Q: The target is fungal subunit 31 of Mediator, the RNA polymerase II transcription coactivator.

Its sequence: MHTEGESVATPATQTGAGEDPSRERFELELEFVQSLANPFYLHYLAQQDYFDDPCFVAYLEYLAYWRKPEYAKFVVYPHCLHYLGLLQHAEFRQSMRLLDTARALHGTQYKHWRFWREGA

The starting minibinder: SERLRRIERRLERIIEILEELAEEDPDYEVYVMIVEGLLEEFEEAPDPRAALRAMRFILRQLAAEFRKIGDDEAAEATEEAIEEIEEELAS

In silico complex, binder last:
């Protein structure tokens, strides 16, 4: 699978059957990175001790490449990239155990969404 | 579209179920907040299909959690939303 069906597969059907594992991984990573835009989901991850797992922390470090412009252009919720940057710091990961941290992030994020809706 | 509106209604249904559970167990408040956040993100997204991909990951995790702790009504409502999302993304 990893050698066949690379990006040179037929252009006529780019979706569906015979999907490239590389593309599938890209889609999964993008889905997860964007989930980090939800401050209460970050709090949930902290409560469930995901940030205490060194493999999970290494995965967050790996995902930091999404902050580069060539990957960031695919992101719908730009706050996720800001939070991904903050998540590289142990102090921030620990602070997410507090519900008040999530509420503070949400309050800032809500002001930005409200501004977009009302100012648009 | 009609399917996008159905997805919104399914998220609202999940919130209703979780709010009832939170009345008895405050630990459910975090789930209410998560799904309310998903609804906000979806409503404000410039690209609805990209928003659906983002929320699908969280919803899959929540559905699995609700099944694990035995909240079948919450799990079923969440799974139904995931099915609608997958149908929209496949179309």

What is the site like?

A: It is mostly helical and rich in aromatic residues, with a loop carrying Val76 and Tyr77. All structures and outcomes here are computed, not measured.

Q: Binder Ile34, in helix 2, nestles against target Phe40, Tyr41 and Tyr44, with a backbone hydrogen bond to Asn38. Arg60, in helix 3, grazes target Glu31. Does Ile34Tyr/Arg60His make the binder stick better?

A: No, predicted binding is far worse, and the variant cannot be placed reliably. Tyrosine may be too bulky for that aromatic patch, though either change could be responsible.

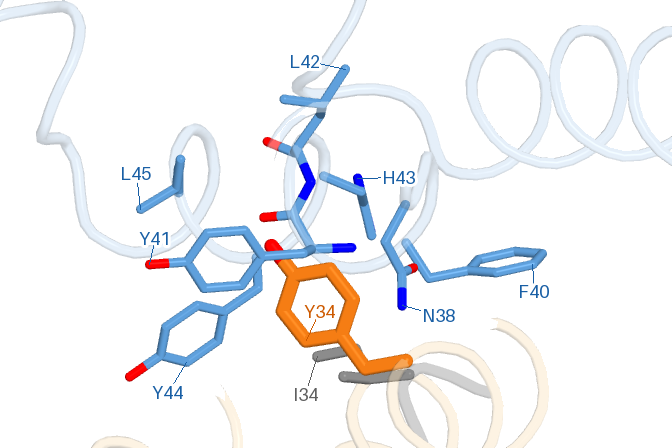
Ile34Tyr overlaid on the parent's pose near target Phe40, Tyr41 and Tyr44, with the old side chain gray, the new orange and target residues blue. Throughout, dashed lines are the polar contacts of just the one model drawn; the text goes by what most predictions agree on, which may be fewer bonds.

Q: Binder Glu40, in helix 2, hydrogen-bonds to target His106, and Ala50, in helix 3, touches target Val76. Is Glu40Ile/Ala50Asn an improvement on the parent, the best design so far?

A: No, it is a large predicted step backward. Asn50 still meets target Val76, but isoleucine cannot keep the histidine bond, and binder Gln61 loses target Tyr41. Both losses may contribute.

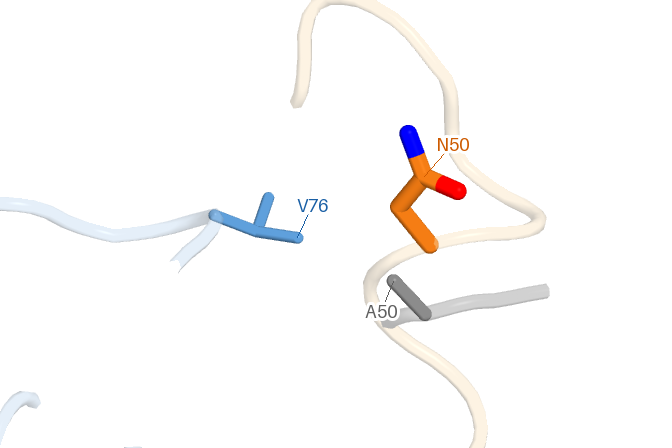
Ala50Asn beside target Val76.

Q: Binder Met33, in helix 2, rests on target Phe40 and Leu99, and Ile58, in helix 3, on target Ser35 and Tyr41. Is Met33Leu/Ile58Arg a gain-of-binding variant?

A: No, it loses heavily in predicted binding and has no dependable pose. Burying arginine's charge where isoleucine fits is a plausible cause.

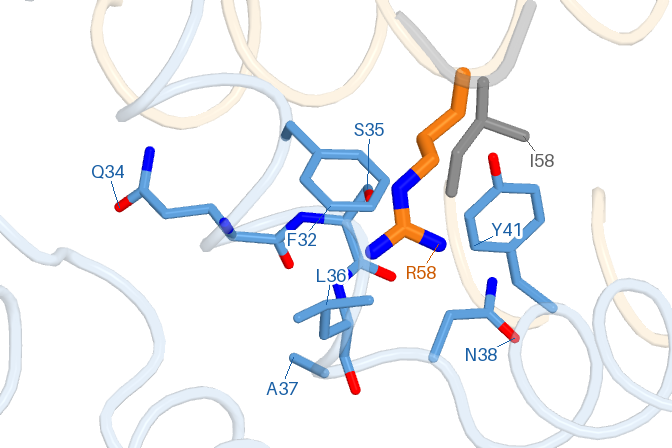
Ile58Arg overlaid on the parent's pose near target Ser35 and Tyr41.

Q: Binder Glu44, in helix 2, lies against target Trp113 and forms a salt bridge with Arg117. Would changing it along with Met33, as Met33Phe/Glu44Lys, make the binder better?

A: Probably not; it looks far worse. Phe33 keeps target Phe40 but not Leu99, and Lys44 only skims target Trp113. The salt bridge is gone, and like charges may repel.

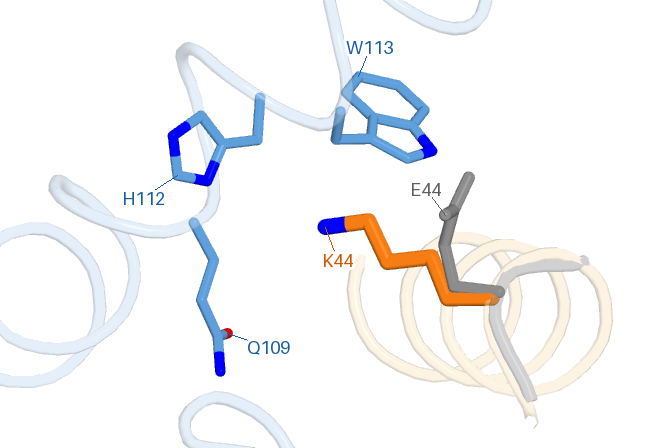
Glu44Lys near target Trp113, with the parent overlaid on the new pose.

Q: Binder Arg53, in helix 3, leans on target Glu31, and Ile58 on target Ser35 and Tyr41. Does Arg53Gln/Ile58Phe improve binding?

A: No, predicted binding falls sharply. Gln53 hydrogen-bonds to target Gln34, while Phe58 keeps target Tyr41 but loses Ser35. Some contacts with the target's loop and Trp113 also go, suggesting that the binder shifts.

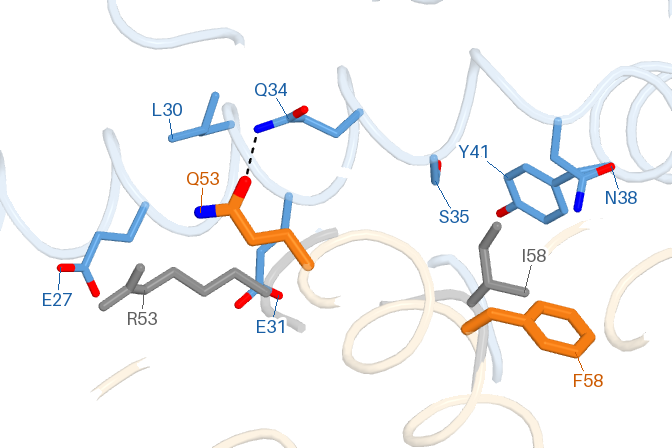
Arg53Gln/Ile58Phe among target Glu31, Gln34, Ser35 and Tyr41.

Q: Binder Phe57, in helix 3, covers target Leu28 and Phe32. Does Arg53Asn/Phe57Met improve on the parent?

A: No, it is a predicted step backward. Met57 meets target Glu31 and Phe32 but misses Leu28, and Asn53 hardly reaches target Glu31. Losing either the ring or the positive charge could explain it.

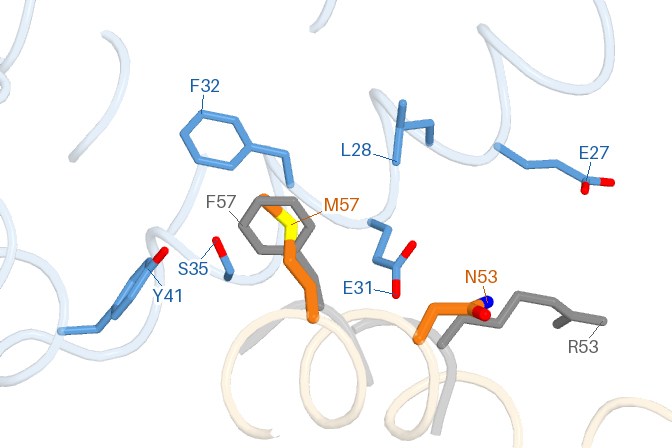
Arg53Asn/Phe57Met near target Leu28, Glu31 and Phe32.

Q: Binder Pro46, in a loop, touches target Val76, and Arg56, in helix 3, forms a salt bridge with target Glu31. Does Pro46Asn/Arg56Thr gain binding?

A: No, the predicted loss is large, and its placement is uncertain. A floppier loop or the missing charge pair may be responsible.

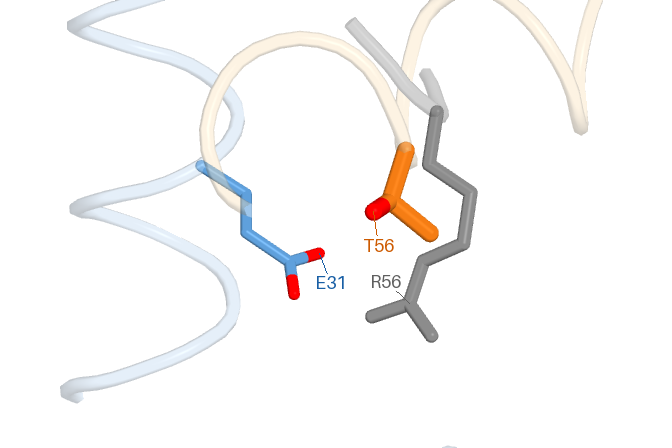
Arg56Thr beside target Glu31.

Q: Binder Val30, in helix 2, brushes target Phe40, His43, Tyr44 and Gln47, while Glu40 bonds to target His106. Would Val30Pro/Glu40Met be better?

A: Probably not; it looks worse. Met40 lies against target His106, Gln109 and Tyr110 without the hydrogen bond. Pro30 only grazes target Gln47 and may strain its own helix.

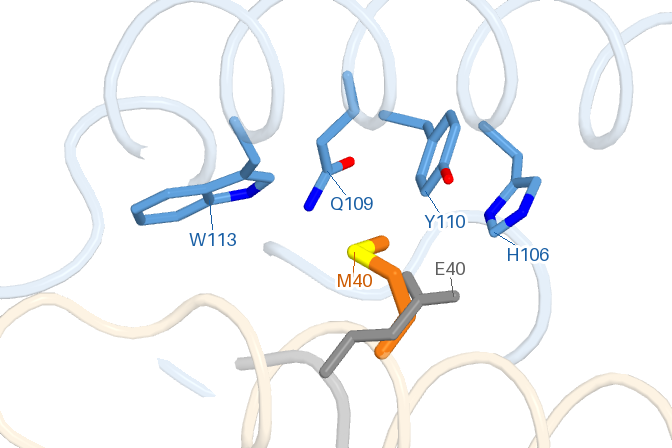
Glu40Met near target His106, Gln109 and Tyr110.

Q: Binder Glu41, in helix 2, touches target Tyr77 and shares a backbone hydrogen bond with it, while Glu44 meets target Trp113 and Arg117. Does Glu41Met/Glu44Gln stick better?

A: Yes, predicted binding improves, and this becomes the parent. Met41 keeps both interactions and adds target Asn38. Gln44 gives up the salt bridge but hydrogen-bonds to target Trp113, and Glu40 settles against target His106. Neutral side chains may suit these aromatic neighbours, though neither change can be credited alone.

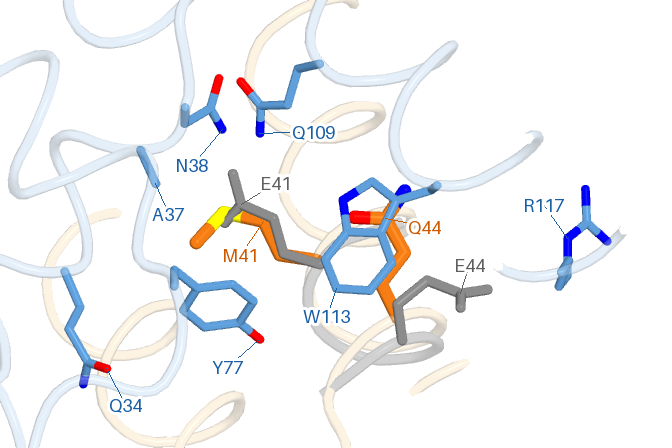
Glu41Met/Glu44Gln among target Asn38, Tyr77, Trp113 and Arg117.

Q: In this parent, Val30 rests on target Tyr44 and Arg53 on target Glu31. Is Val30Thr/Arg53Lys an improvement?

A: No, it is predicted to be roughly equal, so the parent stays. Both contacts persist, and Thr30 adds a hydrogen bond to target Gln47, which perhaps only replaces one to water.

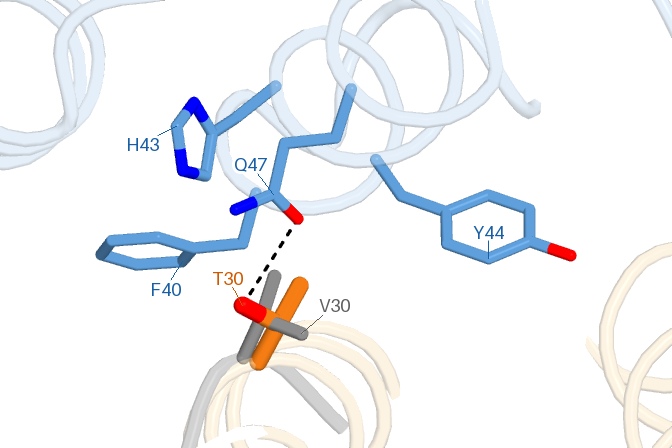
Val30Thr near target Tyr44 and Gln47.

Q: At the same positions, does Val30Tyr/Arg53Lys count as a gain?

A: No, predicted binding drops steeply. Lys53 still meets target Glu31, but Tyr30 contacts target His43 instead of Tyr44. Only position 30 differs from the previous variant, which points to tyrosine, probably through its bulk.

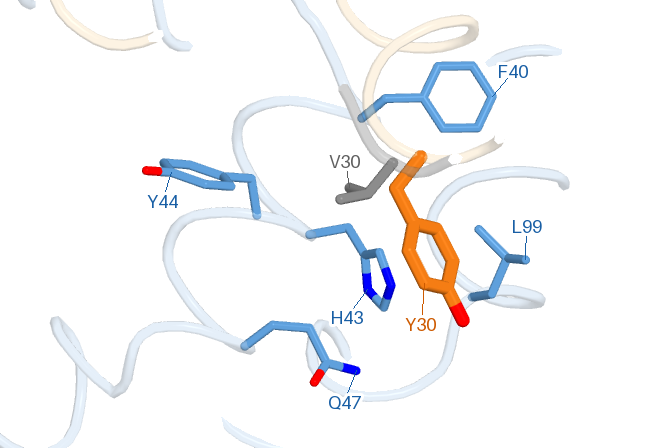
Val30Tyr near target His43 and Tyr44.

Q: Binder Ala51, in helix 3, skims target Tyr77, and Glu40 holds target His106. Would Glu40Leu/Ala51Val help?

A: Probably not; it looks far worse. Leu40 loses the hydrogen bond. Val51 reaches target Val76, but binder Met41, Ala45 and Pro46 lose interactions with that loop, perhaps through crowding.

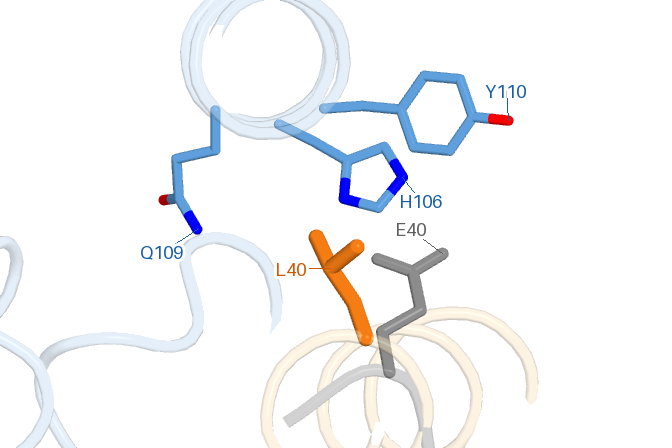
Glu40Leu near target His106, Gln109 and Tyr110.

Q: Binder Phe42, in helix 2, grazes target Tyr77, and Ile34 sits against target Phe40, Tyr41 and Tyr44. Does Ile34Tyr/Phe42Ile tighten binding?

A: No, predicted binding is far worse, with no reliable pose. Both Tyr34 variants behave this way, which suggests the ring does not fit, although it never appears alone.

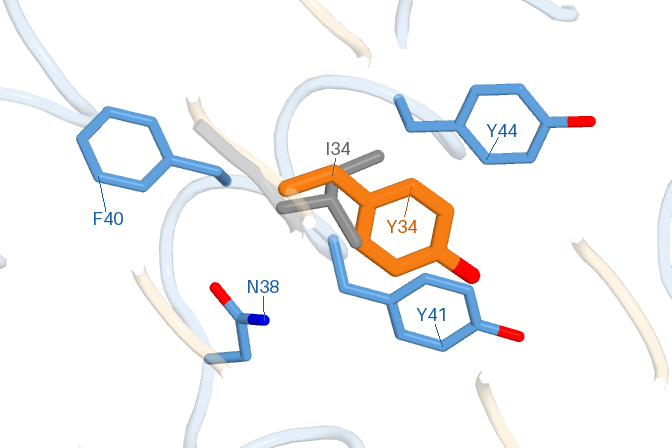
Ile34Tyr among target Asn38, Phe40, Tyr41 and Tyr44.

Q: Binder Ala50 touches target Val76, and Glu65, in helix 3, brushes target Tyr44 and Gln48. Does Ala50Thr/Glu65Val improve on the parent?

A: No, it is a predicted setback. Thr50 keeps target Val76 and Val65 skims target Tyr44, so local contacts explain little. Binder Gln61 loses its hydrogen bond to target Tyr50, which may matter.

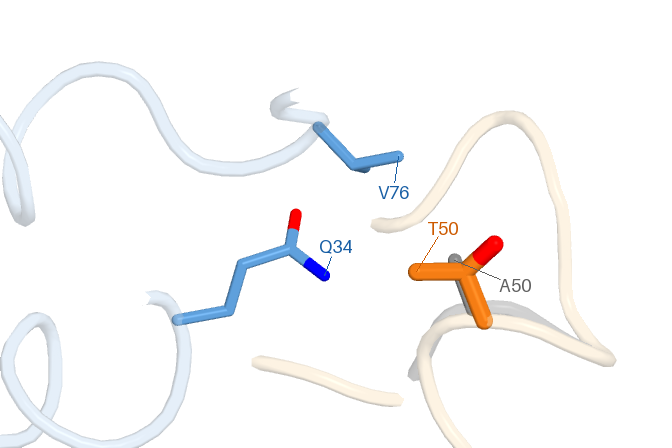
Ala50Thr near target Gln34 and Val76.

Q: Binder Arg53 and Arg56 both engage target Glu31. Is Arg53Thr/Arg56Tyr a gain-of-binding variant?

A: No, it is predicted to lose binding. Thr53 still touches the glutamate, but Tyr56 scarcely does. The lost salt bridge is a likely cost.

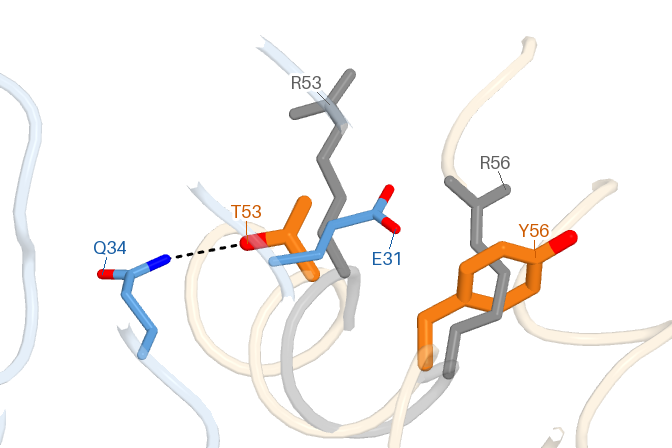
Arg53Thr/Arg56Tyr near target Glu31 and Gln34.

Q: Binder Met33 contacts target Phe40 and Leu99, and Ala54, in helix 3, contacts target Gln34. Would Met33Leu/Ala54Val make the binder better?

A: Probably, yes; it looks far better and becomes the parent. Leu33 keeps only target Phe40, while Val54 spans target Gln34 and Ser35. Binder Phe57 also gains that serine, and Glu29 forms a salt bridge with target Arg103. A snugger fit is plausible, though the changes are not separated. Leu33's presence here also suggests that Ile58Arg drives the earlier Met33Leu/Ile58Arg loss.

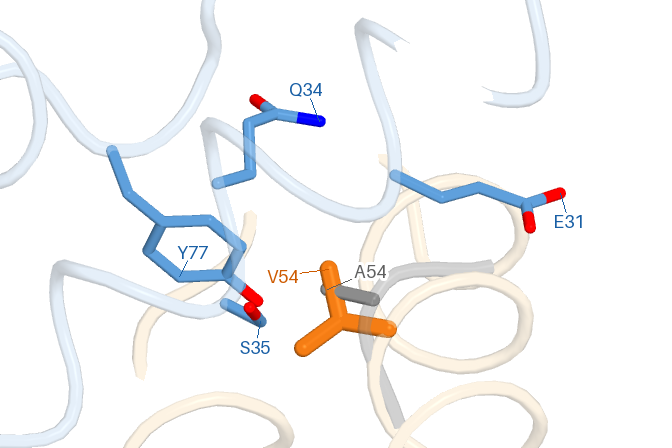
Ala54Val near target Gln34 and Ser35.

Q: Which design is best overall?

A: The one carrying Met33Leu/Glu41Met/Glu44Gln/Ala54Val, predicted to be far better than the start, with a confidently modelled interface.

Its sequence: SERLRRIERRLERIIEILEELAEEDPDYEVYVLIVEGLLEMFEQAPDPRAALRVMRFILRQLAAEFRKIGDDEAAEATEEAIEEIEEELAS

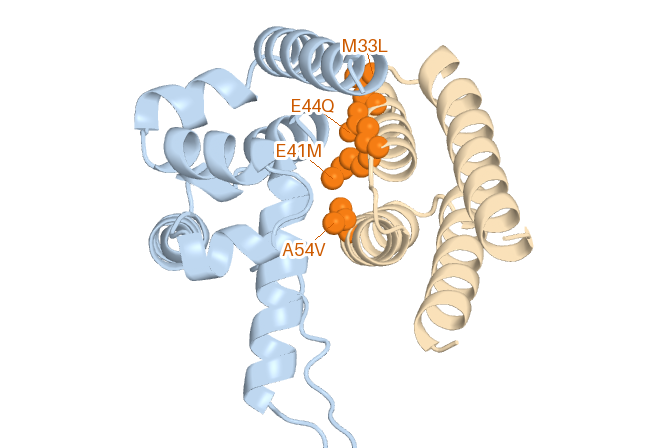
The final complex, with the target pale blue, the binder pale orange and changed side chains as orange spheres.

Q: What does this target want from a binder?

A: The predictions favor moderately sized hydrophobic side chains at the centre. Binder Leu33 and Ile34 sit on the aromatic patch around target Phe40, Val54 and Ile58 flank target Ser35, and Met41 meets target Asn38 and Tyr77. Phe57 supplies a ring against target Phe32, while compact Pro46 and Ala50 meet target Val76.

Around that centre, they favor matched polar partners: binder Glu40 for target His106, neutral Gln44 for target Trp113, Gln61 for target Tyr41 and Tyr50, Glu29 for target Arg103, and positive charges at 53 and 56 for target Glu31.

They argue against tyrosine at binder positions 30 and 34, arginine or phenylalanine at 58, lysine at 44, and hydrophobic replacements for Glu40. Because the changes come in pairs, most of these preferences remain inferences.